Designing a nanobody against ribosomal protein uS15

The target was uS15, a protein of the small subunit of the bacterial ribosome. Its sequence was: MALDTAKKQEIIAKYSRGENDTGSTEVQVALITERIKYLTDHLKTNKKDHSSRLGLLKLVGQRRRLMRYLRKVDLGRWNIIKSDMGIRN

The starting nanobody was: QVQLVESGGGLVQAGGTLKLSCAASGSISSLKVMAWYRQAPGKQRELVASITKYGKPAYADSVKGRFTISKDNAENTLYLRMNSLKPEDTAVYYCKAVELRSGRYYDYWGQGTQVTVSS

Computed backbone of the complex, before any changes:
Amino acid sequence: MALDTAKKQEIIAKYSRGENDTGSTEVQVALITERIKYLTDHLKTNKKDHSSRLGLLKLVGQRRRLMRYLRKVDLGRWNIIKSDMGIRN
Amino acid sequence: QVQLVESGGGLVQAGGTLKLSCAASGSISSLKVMAWYRQAPGKQRELVASITKYGKPAYADSVKGRFTISKDNAENTLYLRMNSLKPEDTAVYYCKAVELRSGRYYDYWGQGTQVTVSS
Repeated sequence: MALDTAKKQEIIAKYSRGENDTGSTEVQVALITERIKYLTDHLKTNKKDHSSRLGLLKLVGQRRRLMRYLRKVDLGRWNIIKSDMGIRN
Repeated sequence: QVQLVESGGGLVQAGGTLKLSCAASGSISSLKVMAWYRQAPGKQRELVASITKYGKPAYADSVKGRFTISKDNAENTLYLRMNSLKPEDTAVYYCKAVELRSGRYYDYWGQGTQVTVSS
């Protein structure tokens, strides 16, 4: 299910680029990565949940597009986030 | 590196109050976020409260209105004031800190302090 508010804030605070940053590419990637982890764990015990599997594929695609954008605009930031979250191409 | 040591846990009756402390081995003013987590027997570790480097708190729904997170940058200490304690709050409470240093993120955890709330 969706992340609770307190967990979202912790993620936002960790990856934010400033006090009011709630939507930078790093934050968006981090929130998507947490949802991917949740769905991946869910599918380990619910292998026939095809709706959740489609949702997982959409999230992976969204993250790939955000990472591609980040690499284009700032390679240094891209390297930090890719390494921290273990994101592959 | 940041070392974190929790204290202030103990046995308290339902309705009681406790104040947890988490002493850091170094400055906390530059840490990205600090948080309290808890883990009850047989359950996964869960976020209780967090506080940003700018002092903005957030709380899990189960503790809103009863718990207050705060920090004192001068004393390098994170606090959790727990009021109106319930048996369901019984858990080991862990302090967490996040540092961004030299282009890498580091998560630091304390060893935990036991809180037991009797009915």

The site comprised a helical stretch of the target from Ala6 to Tyr15, the following loop through Glu19, and a second helical patch at Ile80, Ile81 and Asp84. Residues are numbered sequentially along each chain, without an antibody numbering scheme. All structures and outcomes were computed, and none was confirmed by experiment.

At the outset, the binder's CDR1 lay against target Glu10, Ala13 and Lys14, and CDR2 met Ala6, Gln9, Ala13 and Glu19. Binder framework residues Tyr37 and Leu47 covered the target around Lys7 and Glu10. In CDR3, Lys96 and Asp107 formed salt bridges with target Glu10 and Lys14, respectively, while Tyr105 reached the second patch. Each round was built on the best design so far and compared with it.

Round 1 introduced A58V into CDR2, and the predicted affinity was severely compromised. Binder Ala58 had rested against target Ala6 and Gln9, but with valine the complex could not be placed reliably. A branched side chain may have been too bulky for so close an approach to the helix. The starting design was retained.

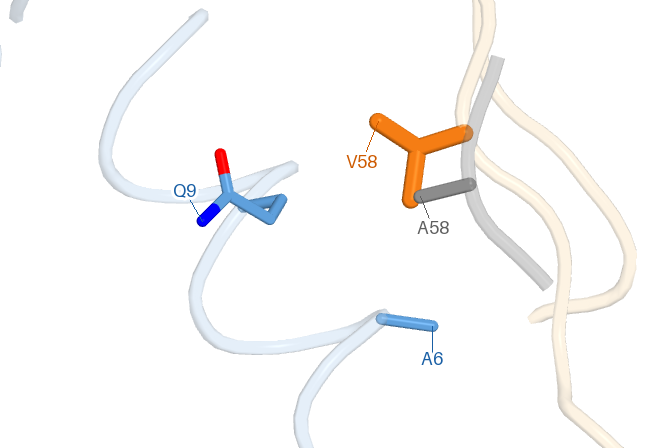
A58V beside target Ala6 and Gln9, with the old side chain gray, the new one orange and target residues blue, as in all close-ups. In every panel, a dashed line is a polar contact in that particular model; the description keeps to bonds found in a majority of the models.

For the L100F variant of round 2, predicted binding improved. Leu100 in CDR3 had made no consistent contact, whereas phenylalanine lay against target Ile80. The larger ring probably reached hydrophobic surface that leucine had left uncovered. Although binder Leu47 lost its contact with target Glu10, L100F was carried forward.

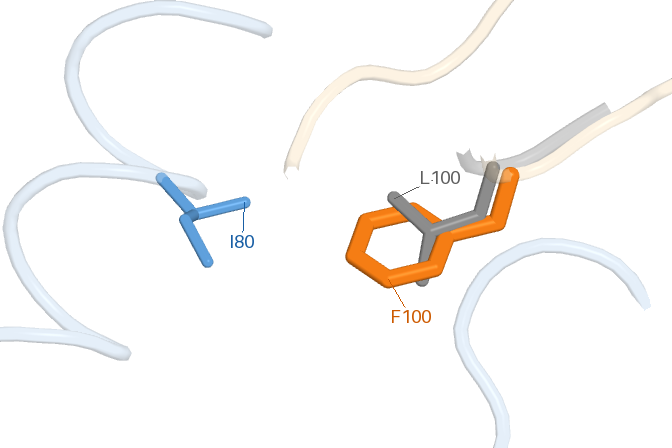
L100F shown with target Ile80.

In round 3, Y54H+V98E was a setback for predicted binding. In CDR2, Tyr54 had leaned on target Glu19, which histidine only grazed. In CDR3, Glu98 kept valine's contact with target Lys14 but brought a negative charge close to target Glu10. Among other shifts, binder Phe100 left target Ile80 and binder Ser50 lost its hydrogen bond to target Gln9. Charge repulsion was a plausible cause, though the substitutions were not tested separately. Both were dropped.

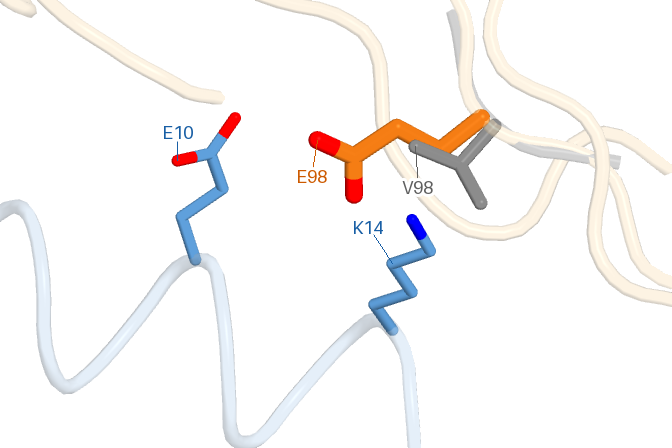
V98E shown with target Glu10 and Lys14.

The Y105L variant of round 4 was expected to bind more weakly than the best design so far. Binder Tyr105 had nestled among target Lys14, Tyr15, Ile80 and Asp84, and leucine touched the same residues. The contacts therefore did not explain the loss, although a flat ring may fill this space better than a branched aliphatic group. Tyrosine stayed.

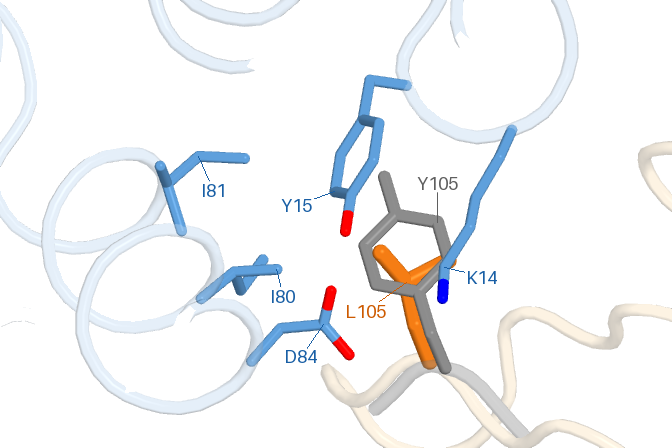
Y105L shown with target Lys14, Tyr15, Ile80, Ile81 and Asp84.

Round 5 introduced I51A into CDR2, and the computed affinity fell sharply. Ile51 had only brushed target Gln9, yet the variant gave no dependable binding arrangement. This position usually points into the nanobody core, so shortening it may have removed support for the neighboring residues that faced the target. The substitution was discarded.

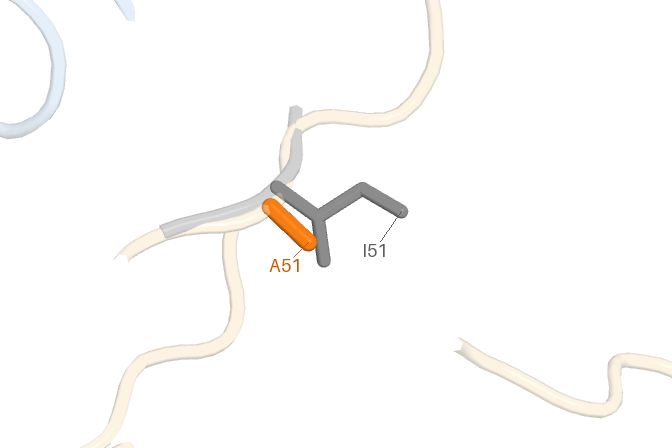
I51A, with no target residue near enough to be drawn.

For the V33W+V98W variant of round 6, predicted binding deteriorated greatly. Val33 in CDR1 had fitted against target Glu10, Ala13 and Lys14, and Val98 in CDR3 against the same lysine. With both tryptophans, the binder's position became uncertain. Two large rings probably crowded this part of the helix, though either might have been enough. Both valines were kept.

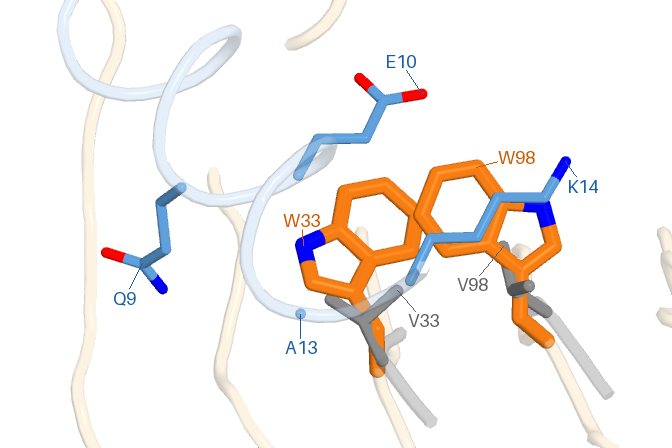
V33W+V98W shown with target Gln9, Glu10, Ala13 and Lys14.

In round 7, G103K was an improvement for predicted binding. Gly103 in CDR3 had scarcely reached target Ile80, whereas lysine settled against it. No salt bridge appeared, so the gain probably came from the hydrocarbon portion of lysine covering a nonpolar side chain. G103K joined L100F in the best design so far.

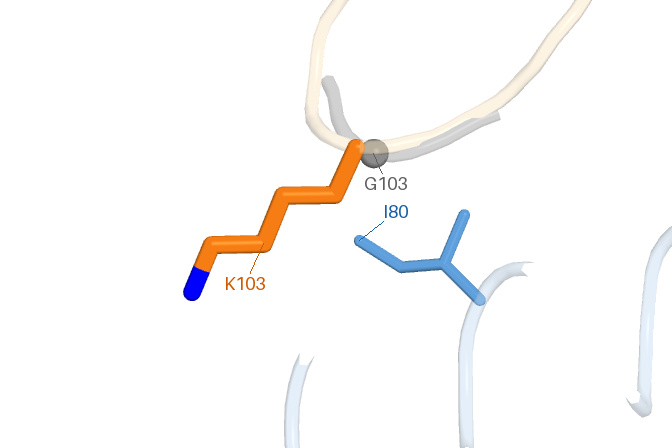
G103K shown with target Ile80.

One would have expected the K32R+Y59I variant of round 8 to bind more weakly. Lys32 in CDR1 had touched target Lys14 and hydrogen bonded to the backbone of target Ser16. Arginine kept both interactions and also bonded to the Lys14 backbone. Binder position 59 only skimmed target Ala6, whether tyrosine or isoleucine. Elsewhere, binder Asp61 gained a backbone hydrogen bond with target Asp4, but this brought like charges together. That repulsion may have contributed, though neither substitution could be singled out. The pair was set aside.

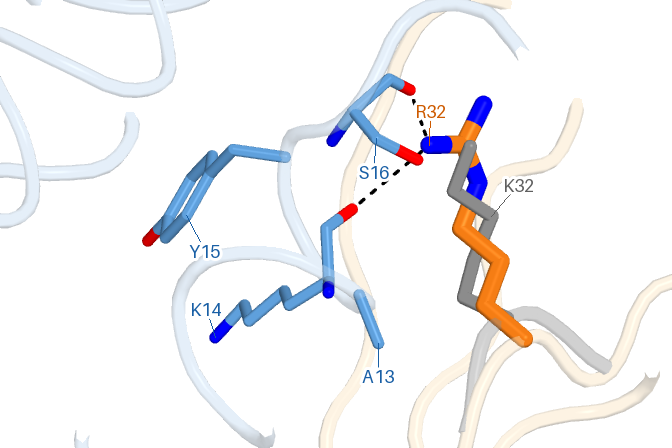
K32R shown with target Ala13, Lys14, Tyr15 and Ser16.

Round 9 introduced V33A, and the predicted affinity was heavily compromised. Where binder Val33 had fitted against target Glu10, Ala13 and Lys14, alanine kept just a faint touch on Ala13. Binder Lys96 made closer contact with target Glu10, evidently without compensating. Removing valine's methyl groups probably left a gap in the middle of the interface, and Val33 was retained.

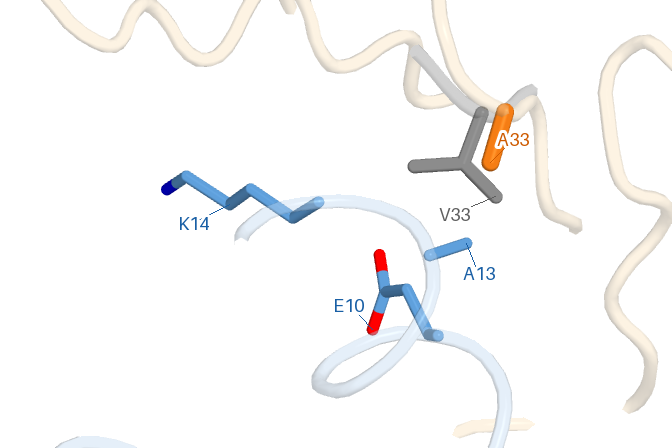
V33A shown with target Glu10, Ala13 and Lys14.

For the Y105F variant of round 10, predicted binding persisted essentially unchanged. Phenylalanine preserved tyrosine's contacts with target Lys14, Tyr15, Ile80 and Asp84. Together with the leucine result, this suggested that the ring mattered and the hydroxyl added little. With no clear gain, the design kept Tyr105.

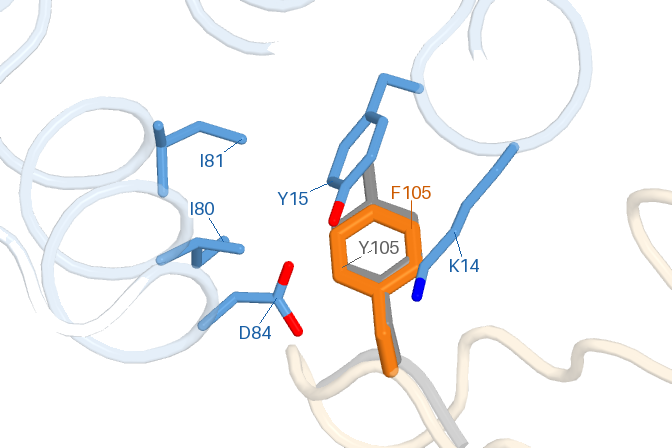
Y105F shown with target Lys14, Tyr15, Ile80, Ile81 and Asp84.

In round 11, V98G+F100S was a major setback for predicted binding. Glycine gave up the contact of binder Val98 with target Lys14. Serine lost the hold of binder Phe100 on target Ile80 and merely grazed Lys14. New contacts elsewhere, including a hydrogen bond from binder Ser50 to the backbone of target Ala6, did not rescue the design. The loss of nonpolar surface from CDR3 was the likely cause, with each substitution's share unknown. Neither was kept.

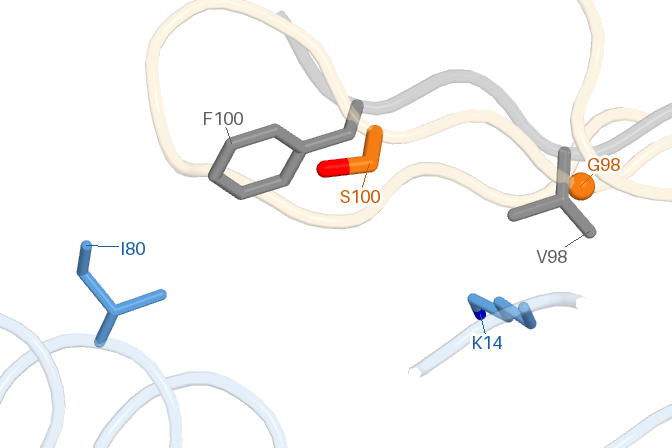
V98G+F100S shown with target Lys14 and Ile80.

The I51L+V98F variant of round 12 was expected to bind far more weakly. Binder Ile51 had hardly met target Gln9, and binder Val98 had lain against target Lys14, but the variant had no reliably modelled complex. Leucine might have altered the support beneath CDR2, or phenylalanine might have crowded the helix. The round could not distinguish these explanations, and both substitutions were rejected.

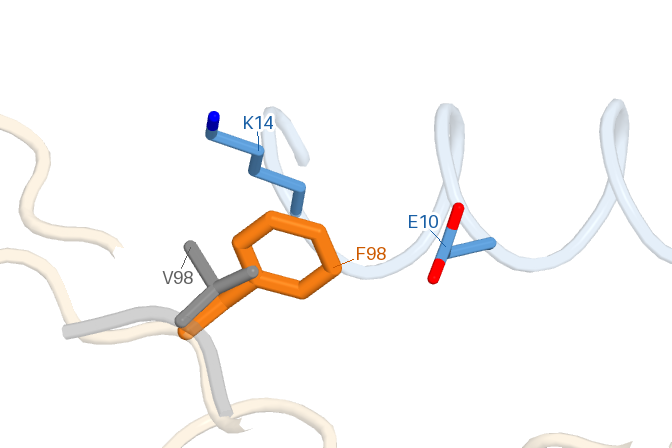
V98F shown with target Glu10 and Lys14.

Round 13 introduced T52D into CDR2, and the predicted affinity was roughly conserved. In the best design so far, Thr52 lay against target Gln9 and Ala13, whereas aspartate only brushed Ala13. Binder Ala58 also lost target Ala6. However, binder Tyr54 gained contact with target Gly18 and a hydrogen bond to the Glu19 backbone. Gains on the loop may have offset losses on the helix. Thr52 remained.

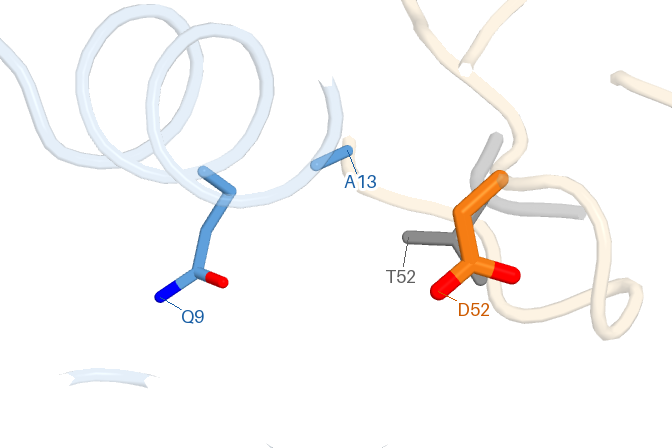
T52D shown with target Gln9 and Ala13.

For the Y54F+P57Q variant of round 14, computed binding stayed about the same. Phenylalanine leaned on target Glu19 as binder Tyr54 had, and glutamine, like binder Pro57, hardly reached target Gln9. The ring at position 54 appeared sufficient for that contact, even without a hydroxyl. The pair was not carried forward.

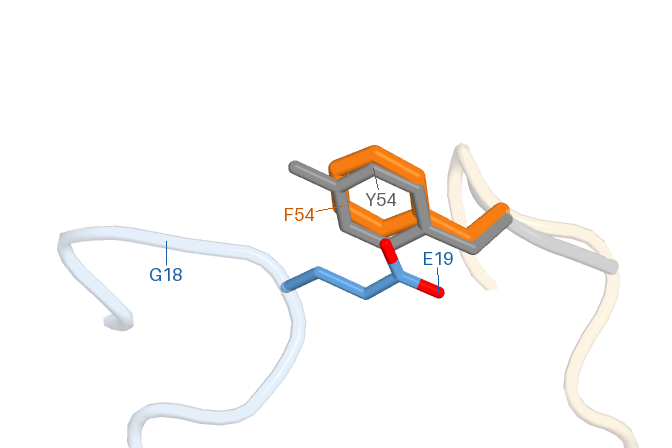
Y54F shown with target Gly18 and Glu19.

In round 15, Y105H was a large setback for predicted binding. Histidine kept the contacts of binder Tyr105 with target Lys14, Tyr15 and Asp84, and added hydrogen bonds to Asp84 and the Lys14 backbone, but it lost Ile80. The smaller, more polar ring apparently suited this partly hydrophobic site poorly. New hydrogen bonds need not repay lost packing, because polar groups must give up water to form them. Tyr105 was retained.

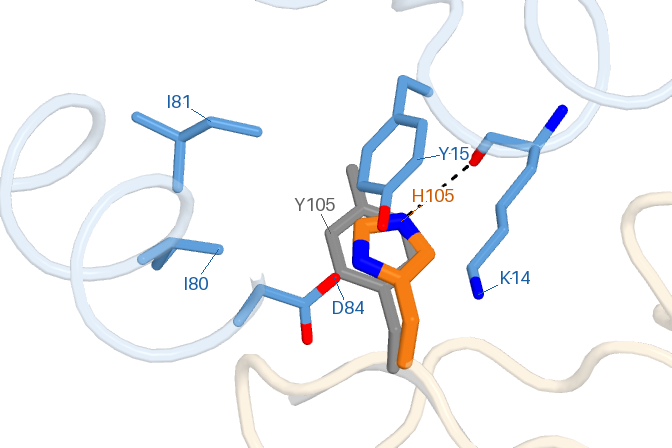
Y105H shown with target Lys14, Tyr15, Ile80, Ile81 and Asp84.

One would have expected the K32R+S50A variant of round 16 to bind more tightly. Binder Arg32 hydrogen bonded to the backbones of target Lys14 and Ser16, where lysine had bonded only to Ser16, although it lost lysine's packing against Lys14. In CDR2, Ala50 traded serine's hydrogen bond to target Gln9 for close contact with target Glu10. Arginine's guanidinium group suits backbone carbonyls, but K32R had also been part of the weaker pair in round 8. The partner substitution thus seemed to matter, and neither change could be credited alone. Both were carried forward.

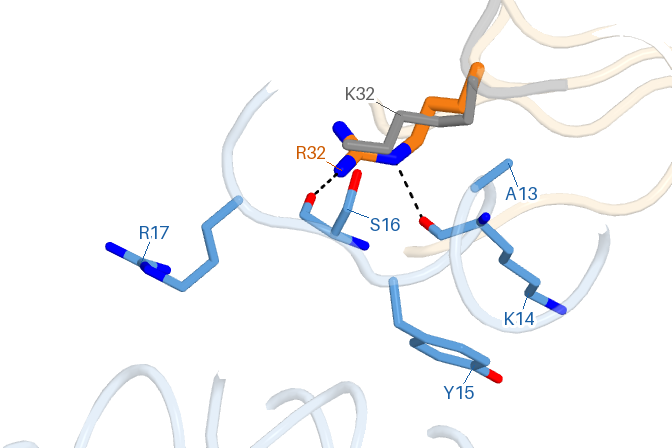
K32R shown with target Ala13, Lys14, Tyr15, Ser16 and Arg17.

Round 17 introduced Y105G, and the predicted affinity was drastically reduced. Glycine removed the binder side chain that had spanned target Lys14, Tyr15, Ile80 and Asp84, and no trustworthy binding arrangement emerged. The ring probably anchored CDR3 across both helical patches, and the extra flexibility of glycine may have added to the cost. The substitution was discarded.

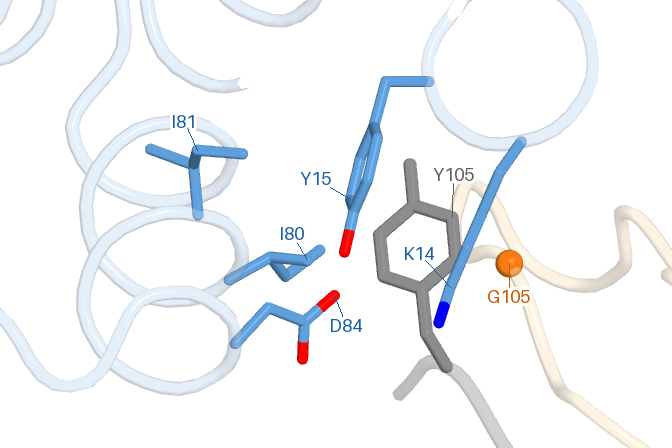
Y105G shown with target Lys14, Tyr15, Ile80, Ile81 and Asp84.

The best design overall came from round 16 and carried K32R+S50A+L100F+G103K. It was predicted to bind far better than the starting nanobody, with moderate confidence in the modelled interface. Its sequence was: QVQLVESGGGLVQAGGTLKLSCAASGSISSLRVMAWYRQAPGKQRELVAAITKYGKPAYADSVKGRFTISKDNAENTLYLRMNSLKPEDTAVYYCKAVEFRSKRYYDYWGQGTQVTVSS

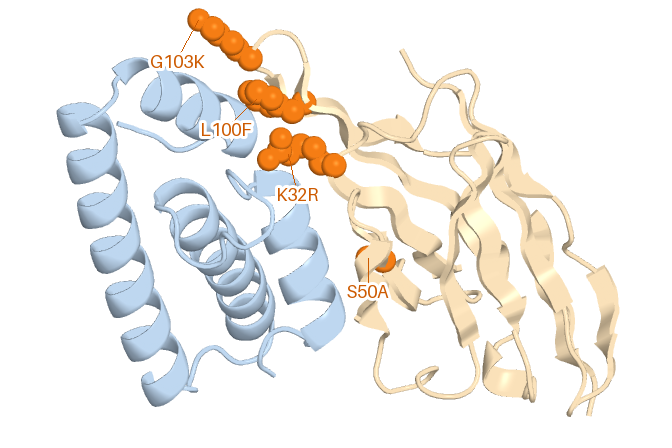
The final complex, with the target pale blue, the binder pale orange and the side chains that differ from the start as orange spheres.

Taken together, the predictions favored a close fit along the target's first helix and nonpolar cover over target Ile80. Binder position 105 called for a large, hydrophobic aromatic ring, either tyrosine or phenylalanine, with Phe100 and Lys103 extending the cover on Ile80. Against target Glu10, Ala13 and Lys14, the favored side chains were compact valines at binder positions 33 and 98, although 98 was only varied in pairs. Ala58 and the supporting Ile51 were best left in place, and Arg32 with Ala50 was favored as a combination. Binder Tyr37, Leu47, Lys96 and Asp107 also contributed contacts around target Lys7, Glu10 and Lys14, but were never varied.

The predictions argued against enlarging binder Ala58, shrinking Val33 or Ile51, and replacing the ring at 105 with leucine, histidine or glycine. With less certainty about the individual causes, they also disfavored bulky rings at binder positions 33 and 98, a negative charge beside target Glu10, and stripping nonpolar side chains from CDR3.